A binder has to make up for every water molecule it strips from a surface, which is awkward when greasy, polar and charged groups sit side by side. That is the problem at this site on MLP-like protein 328 (MLP328) from Arabidopsis thaliana, a patch built from strands, helices and a loop.

The target sequence: MATSGTYVTEVPLKGSAEKHYKRWRSENHLFPDAIGHHIQGVTIHDGEWDSHGAIKIWNYTCDGKPEVFKERREIDDENMAVTFRGLEGHVMEQLKVYDVIFQFIQKSPDDIICKITMIWEKQNDDMPEPSNYMKFVKSLAADMDDHVLKA

The starting binder, an antibody Fv: VH: EVQLVQSGAEVKKPGSSVKVSCKASGGTFSSYAIGWVRQAPGQGLEWMGGIIPIWGTADYAQKFQGRVTITADESTTTAYMELSGLTSDDTAVYYCAREGDYWYGMDVWGQGTTVTVSS VL: EIVLTQSPDFQSVTPKEKVTITCRASQSIGSSLHWYQQKPDQPPKLLIKYASQSFSGVPSRFSGSGSGTDFTLTINGLEAEDAGTYYCHQSSSLPYTFGPGTKVDIK

Structure prediction before any mutation:
Amino acid sequence: MATSGTYVTEVPLKGSAEKHYKRWRSENHLFPDAIGHHIQGVTIHDGEWDSHGAIKIWNYTCDGKPEVFKERREIDDENMAVTFRGLEGHVMEQLKVYDVIFQFIQKSPDDIICKITMIWEKQNDDMPEPSNYMKFVKSLAADMDDHVLKA
Amino acid sequence: EVQLVQSGAEVKKPGSSVKVSCKASGGTFSSYAIGWVRQAPGQGLEWMGGIIPIWGTADYAQKFQGRVTITADESTTTAYMELSGLTSDDTAVYYCAREGDYWYGMDVWGQGTTVTVSS
Amino acid sequence: EIVLTQSPDFQSVTPKEKVTITCRASQSIGSSLHWYQQKPDQPPKLLIKYASQSFSGVPSRFSGSGSGTDFTLTINGLEAEDAGTYYCHQSSSLPYTFGPGTKVDIK
């Protein structure tokens, strides 16, 4: 069983890569209204909504269980990518490394790909691989698509 | 239904400490933030700090940094706020409150604990 | 630290009339603004969360609006039971802060 690894997946989305990227990069306060069944809250712990190096706290429901996650983000505007580096939370009880990269890539005028890369390491050999968290973040990207399209 | 029940009123001398308890029942404790808010007589609400019990670490407003300690005990579903170096300016009602909508509003409040600091 | 201001400090209002309370943030807080009602000798009660979302059990006469730095709580058809003090609260950035409150009396 692997104790560390990298998951990569692509989620097809519609519209503008810039609008989707802006949502994930700078507009996390809109997540509860858009996908409130997944994300119930986002709070700035340090920095601004749009700051590289900002620390934010997420309240979410994963597999029917409410959880909390604190991350520091890194912003890469050249590649339209934002990285959430795990600091604290329920996921960090399972994983000692949990970094999730969302990159938005325009494929055609109306079609984009959200490439999700999850870099992880288990706390110990007894912990499960984070396939449940990968499923969760895929659903966030997919369900946010409708909100960005209708905005 | 979630309820928060706080410890009783206290009268304290200047320079002493007070520790207020906040017992939660009827819901999930470990993953929900418990915040502490005080209100001096005739004054507004002031956030002091808060804790998410499963993390075991607290955040504090700068004004109270160094004087307040917030803790949680998952086994008793009880949060605590201890304020040291009391002065008459600390005379207030102290509330605990839960952020039941996941950091978006304090939906459940304790009944309040009156702390009076007098010489 | 984000400073919230409220206006007015005090209103004395005839029943059935409209009450408007404003809250202004010192920097943009998106929609992370909540409204509470506090009656004498009681803890605050959540009315409106996330600028405009009514909390469970809150009468429809209460509504919230705004985003960014300017927010409004409206009581459309004030009732006697609505007397109390109204506070705004931001959860956009730690430390959380409250507005100074608006006292509403029934005339």
């Amino acid at each position: 069983m692997a104790t560390s690894g990298t998951y990569v997946t692509e989620v097809p989305l519609k519209g503008s890569a810039e609008k989707h990227y802006k949502r994930w990069r700078s507009e996390n306060h809109l997540f509860p209204d858009a996908i409130g069944h997944h994300i119930q809250g986002v709070t700035i712990h340090d920095g601004e909504w749009d700051s590289h190096g900002a620390i934010k706290i997420w309240n979410y429901t994963c597999d029917g269980k409410p959880e909390v996650f604190k991350e520091r983000r890194e912003i890469d505007d050249e590649n339209m990518a934002v990285t959430f580096r795990g600091l604290e939370g329920h996921v960090m009880e399972q994983l000692k490394v949990y970094d999730v990269i969302f990159q938005f890539i325009q494929k055609s005028p109306d079609d984009i790909i959200c490439k999700i890369t999850m870099i992880w390491e288990k706390q110990n050999d007894d912990m499960p691989e984070p396939s449940n968290y990968m499923k969760f973040v895929k659903s966030l990207a997919a369900d946010m698509d409708d909100h960005v399209l209708k905005a | 239904e979630v309820q928060l029940v706080q410890s009783g009123a206290e009268v304290k001398k200047p320079g002493s400490s007070v520790k207020v308890s906040c017992k939660a029942s009827g819901g999930t404790f470990s993953s929900y933030a418990i915040g502490w808010v005080r209100q001096a007589p005739g004054q507004g609400l002031e956030w002091m700090g808060g804790i998410i019990p499963i993390w075991g670490t607290a955040d504090y407003a700068q004004k109270f940094q160094g004087r307040v300690t917030i803790t949680a005990d998952e086994s008793t579903t009880t949060a605590y706020m201890e304020l040291s170096g009391l002065t008459s300016d600390d005379t207030a009602v102290y509330y605990c409150a839960r952020e039941g909508d996941y950091w978006y509003g304090m939906d459940v409040w304790g009944q309040g604990t009156t702390v009076t600091v007098s010489s | 630290e984000i400073v919230l201001t409220q206006s007015p400090d005090f209103q004395s209002v005839t029943p059935k009339e409209k009450v408007t309370i404003t809250c202004r943030a010192s920097q943009s807080i998106g929609s992370s603004l909540h409204w509470y009602q506090q009656k004498p000798d009681q803890p605050p009660k959540l009315l409106i969360k996330y600028a405009s979302q009514s909390f469970s059990g809150v009468p429809s006469r209460f509504s919230g609006s705004g985003s960014g730095t300017d927010f409004t709580l409206t009581i459309n058809g004030l009732e006697a039971e609505d007397a109390g003090t109204y506070y705004c609260h931001q959860s956009s950035s730690l430390p959380y802060t409250f507005g100074p409150g608006t006292k509403v009396d029934i005339k």

All structures and binding effects here come from evaluating modelled interfaces, with nothing measured. Binder residues are labelled heavy or light and numbered sequentially along each chain. Each round makes substitutions in the template, the best design so far.

Q: Round 1 tries heavy I54F in CDR-H2. Keep, cut, or indifferent?

A: Indifferent; predicted binding is equally poor. Neither the starting design nor this variant settles into a reliable pose, so there are no contacts to compare. The template stays.

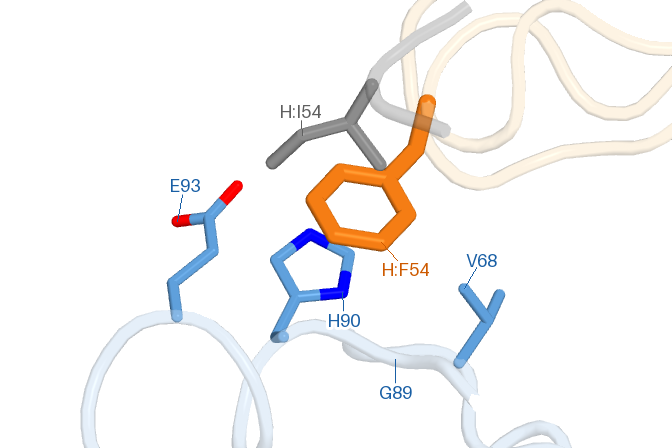
Heavy I54F near target V68, G89, H90 and E93, with the old side chain gray, the new one orange and target residues blue. Here and below, any dashes link polar atoms that lie close in one sampled model; the description keeps to bonds found in a majority of the models.

Q: Do heavy W55F and D59E favour or disfavour binding?

A: They strongly favour predicted binding, and both enter the template. A pose emerges, with heavy F55 nestled against target I57, V68, K70, E88 and G89. Heavy E59 touches target H45 and hydrogen-bonds to it. The smaller ring plausibly fits this partly greasy patch better than tryptophan, though this round cannot separate the two substitutions.

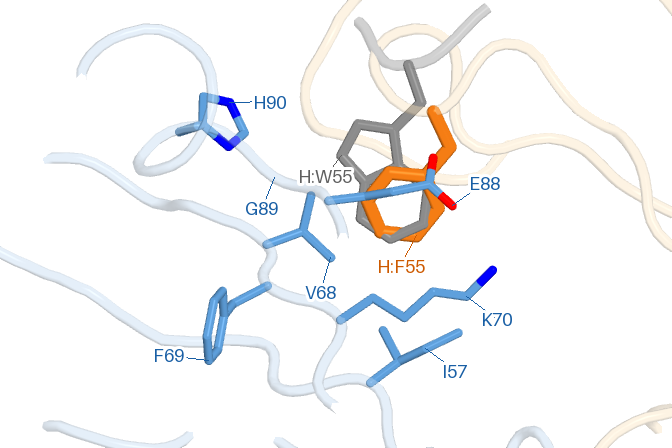
Heavy W55F with target I57, V68, K70, E88 and G89.

Q: If we make heavy E59D, Y102W and W103R, do we lose affinity?

A: No, predicted affinity holds about level, and the template is unchanged. Heavy D59 keeps the hydrogen bond to target H45, and either ring at heavy 102 covers target Q40. Heavy R103 gives up the tryptophan's packing against target N59 and V68, perhaps offset by heavy I52 meeting target I57.

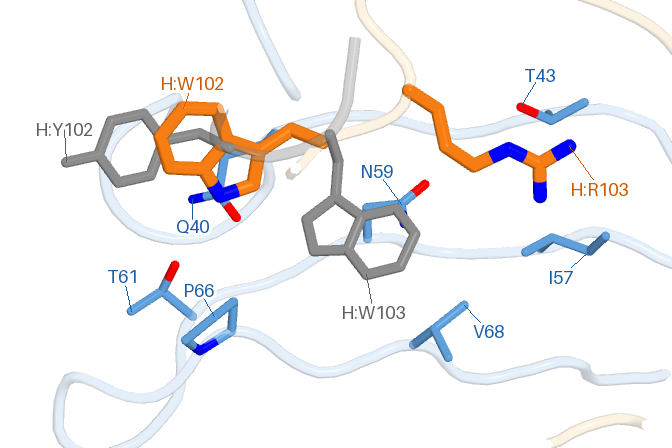
Heavy W103R and Y102W with target Q40, I57, N59 and V68.

Q: Should I worry that heavy E59D with light L94Y might wreck binding?

A: No, the pair seems to leave predicted binding alone, and is not adopted. Light Y94 adds packing against target T43 and I57, for no evident gain. Like leucine, it touches target H45 and forms a backbone hydrogen bond with target I44, which needs no particular side chain.

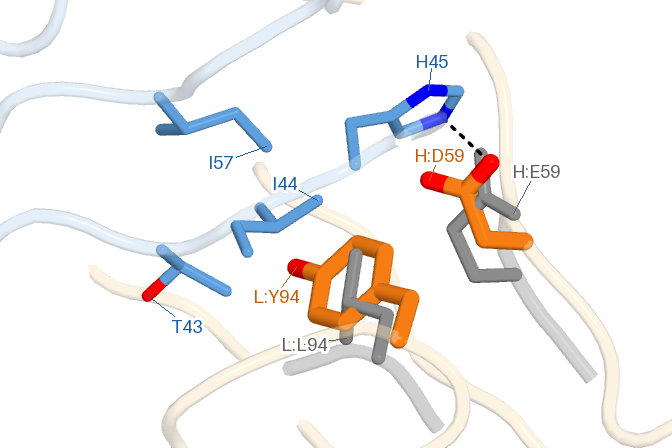
Light L94Y and heavy E59D with target T43, I44, H45 and I57.

Q: What do heavy S31D and E59D do to binding strength?

A: Predicted strength increases, and both are carried forward. The contacts don't explain why. Heavy 31 stops grazing target P66, V68 and H90, heavy 59 retains only its hydrogen bond to target H45, and light Y96 loses its packing against target T43.

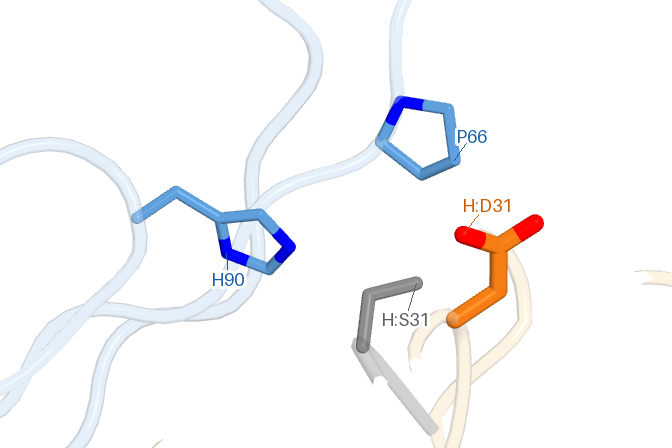
Heavy S31D with target P66 and H90.

Q: What's the call on heavy D31S with light Q53R: keep, cut, or indifferent?

A: Cut; modelled binding is probably worse. Light R53 makes a salt bridge to target D33 where glutamine had no lasting contact, and heavy S31 brushes the target again. But light S31 loses its hydrogen bond to that aspartate, and heavy Y104 comes off target Q40. The new bridge may simply displace useful contacts.

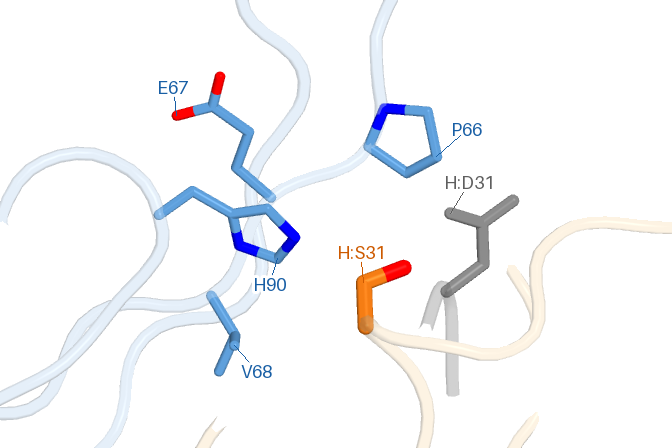
Heavy D31S with target P66, E67, V68 and H90.

Q: Do light S31R and S92L favour or disfavour binding?

A: They heavily disfavour it in the prediction and are dropped. In the template, light S31 hydrogen-bonds to target D33, and light S92 pairs backbone to backbone with target I44. The variant has no dependable pose. Leucine might crowd that close pairing, but either substitution could be responsible.

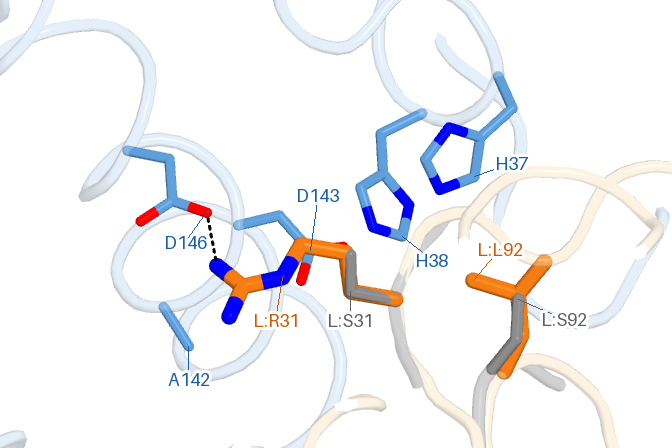
Light S92L and S31R, with the old binder overlaid on the new pose, near target H37, H38, A142, D143 and D146.

Q: Do we lose affinity with heavy D31S, heavy G50W and light S32Y?

A: No, we are predicted to gain it, and this becomes the template. Light S32 only skimmed target V42, whereas tyrosine lays its ring against target H29 and hydrogen-bonds to the backbone of both residues. Heavy W50 reaches target I57, which glycine did not, and heavy S31 grazes target V68. Light Y50 takes over the hydrogen bond to target D33 from light S31. The larger side chains probably fill empty space.

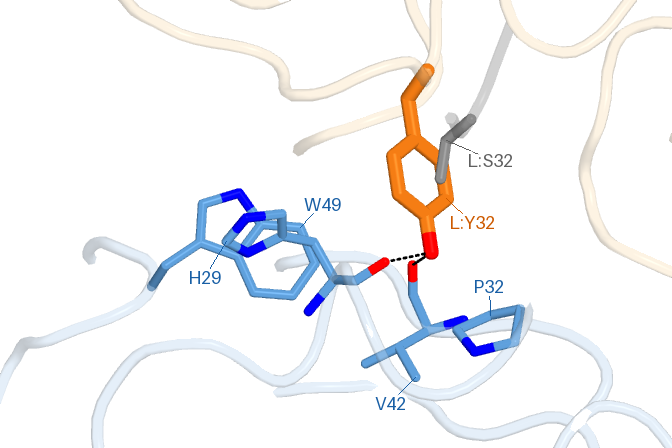
Light S32Y with target H29, P32, V42 and W49.

Q: I'm worried about combining heavy W50G with light S31R and Y32S. Should I be?

A: Yes, binding is predicted to worsen sharply, so the template stands. The rings that met target I57 and H29 are gone, and no convincing pose remains. Light S31 had no stable contact to lose, and arginine there does not rescue the design.

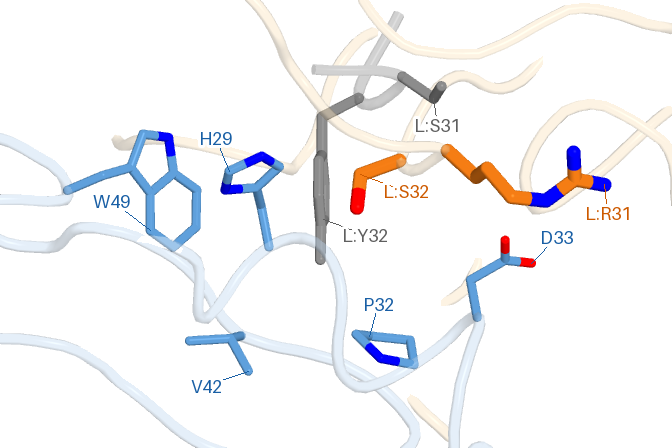
Light Y32S and S31R with target H29, P32, D33, V42 and W49.

Q: How do heavy W50G, heavy F55Y and light Y32S affect binding strength?

A: Computed strength drops steeply, and none is kept. The same two rings are removed, and the pose again becomes uncertain. Heavy 55 also gains a hydroxyl, which could be costly to bury where phenylalanine lay against target I57, V68 and F69, although its effect is not isolated.

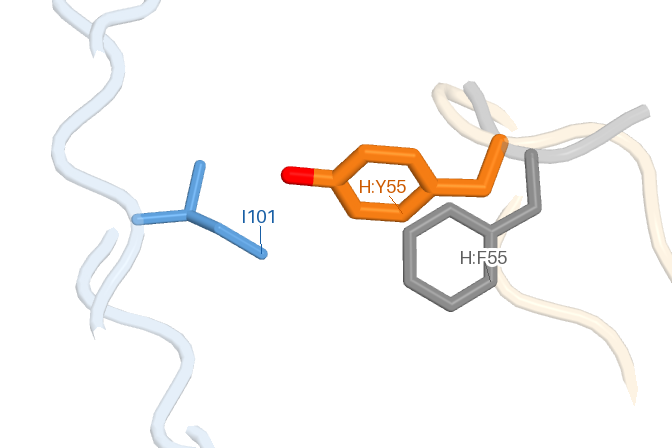
Heavy F55Y, with the old binder overlaid on the new pose, near target I101.

Q: Heavy W50G with light Y32S and S92R: keep, cut, or indifferent?

A: Cut; predicted binding is far worse, with no trustworthy pose. Light S92 had hydrogen-bonded to target T43, I44 and W49, and arginine may be too bulky there. This round and the previous two remove the same rings, yet earlier templates docked without them, so the accompanying substitutions may matter too.

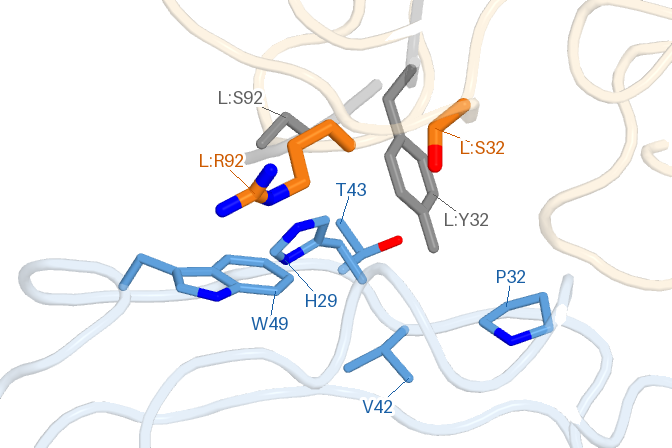
Light S92R and Y32S with target H29, P32, V42, T43 and W49.

Q: Does combining heavy S30R, heavy W50G and light S93R favour binding?

A: It slightly favours predicted binding, enough to update the template. Heavy 30 trades a glancing touch on target H90 for a salt bridge to target E93. Light 93 still rests against target I44 and adds a salt bridge to target E48 and a hydrogen bond to the backbone of target G47. Matching these acids may outweigh losing heavy W50's contact with target I57. That tryptophan appears dispensable here, with light Y32 still present.

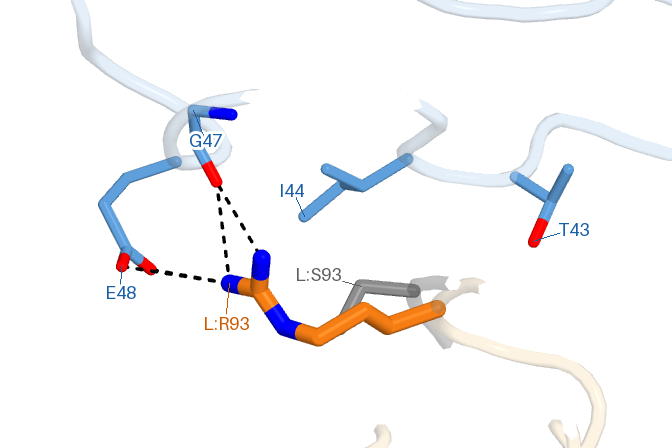
Light S93R with target T43, I44, G47 and E48.

Q: If we make heavy F55N, D101H and W103T plus light R93Y, do we lose affinity?

A: Yes, predicted affinity falls a long way, and the template stays. Heavy N55 keeps contact with target E88 and G89 but abandons the greasy patch. Heavy T103 loses the tryptophan's broad coverage of target Q40 to T43 and I57 to N59, and light Y93 cannot form the salt bridge to target E48. New hydrogen bonds, including heavy H101 to target Q40, apparently cannot replace so much packing.

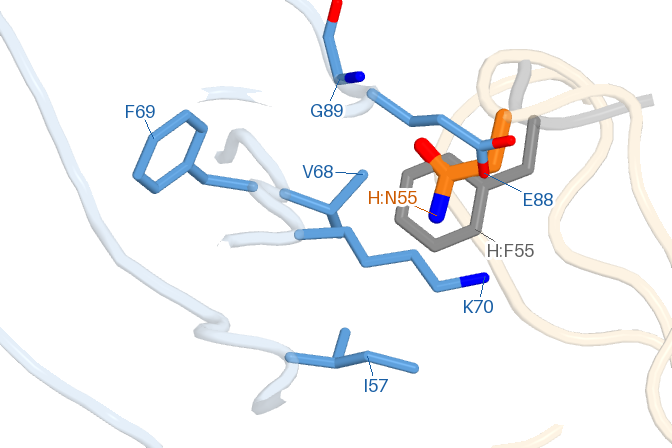
Heavy F55N with target I57, V68, F69, K70, E88 and G89.

Q: Should I worry about heavy R30W and D101S together with light S92A and R93E?

A: Yes, binding is expected to be much weaker, and all are discarded. No clear pose survives. The arginines that paired with target E93 and E48 are gone, and light E93 would probably repel the latter. Heavy D101 had only grazed target N59, and light S92 bonded through its backbone, but neither change can be cleared of blame.

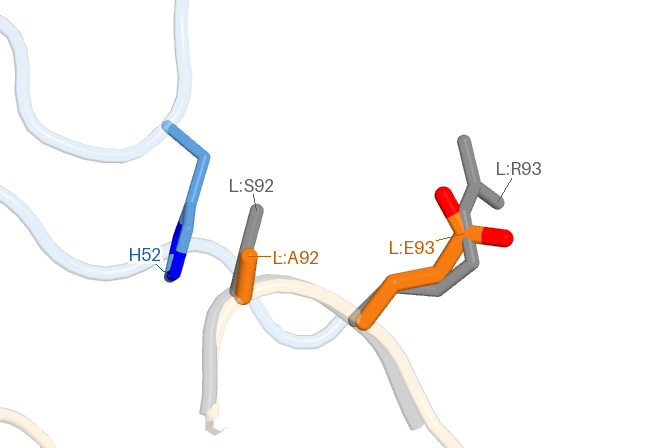
Light S92A and R93E, with the old binder overlaid on the new pose, near target H52.

Q: What is the impact of heavy G27Y, G50W and E99Y with light S31R?

A: Predicted binding strength increases, and all join the template. Light R31 turns a faint contact with target D33 into a salt bridge. It appeared earlier in poorly faring variants, both lacking light Y32, so its value may depend on its neighbours. Heavy W50 just brushes target I57, while heavy 27 and 99 make no lasting contact before or after. Indirect effects are possible, since heavy Y104 and light Y96 gain hydrogen bonds to target Q40 and T43, respectively.

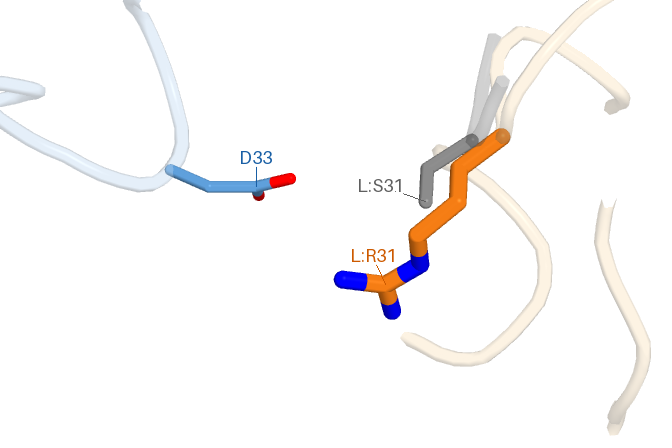
Light S31R with target D33.

Q: Give me a call on heavy Y104W with light G30Y: keep, cut, or indifferent?

A: Keep; predicted binding improves. Light Y30 lies against target H29 and W49, which glycine left untouched. Heavy 104 swaps a hydrogen bond to the backbone of target Q40 for a slight touch on target G41. The new aromatic packing looks the likelier cause, though neither substitution is tested alone.

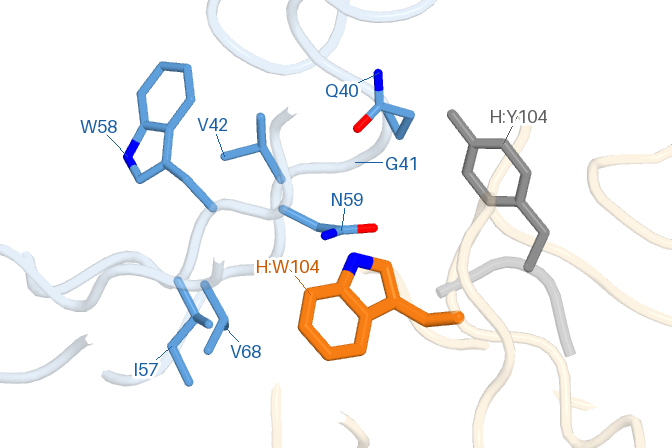
Heavy Y104W with target Q40, G41, V42, I57 and N59.

That round gives the best design overall, with a confidently modelled interface and far better predicted binding than the start. It carries heavy G27Y, S30R, G50W, W55F, E99Y and Y104W, and light G30Y, S31R, S32Y and S93R.

Its sequence: VH: EVQLVQSGAEVKKPGSSVKVSCKASGYTFRSYAIGWVRQAPGQGLEWMGWIIPIFGTADYAQKFQGRVTITADESTTTAYMELSGLTSDDTAVYYCARYGDYWWGMDVWGQGTTVTVSS VL: EIVLTQSPDFQSVTPKEKVTITCRASQSIYRYLHWYQQKPDQPPKLLIKYASQSFSGVPSRFSGSGSGTDFTLTINGLEAEDAGTYYCHQSSRLPYTFGPGTKVDIK

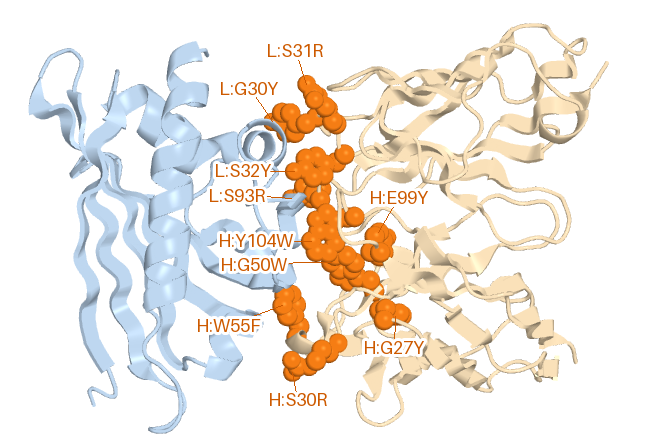
The final complex, with the target pale blue, the binder pale orange and side chains that differ from the start as orange spheres.

So what does this target want? The predictions favour phenylalanine at heavy 55, against target I57, V68 and F69, and tyrosines at light 30 and 32, around target H29. They favour arginines at heavy 30, light 31 and light 93, facing target E93, D33 and E48, respectively. The backbone of light 91, 92 and 94 holds the strand at target T43 and I44, with a small serine preferred at light 92. Either acid at heavy 59 can hydrogen-bond to target H45.

Since most substitutions came in groups, the warnings are inferences: avoid polar groups at heavy 55, bulk at light 92, negative charge at light 93, and trading broad aromatic packing for scattered hydrogen bonds.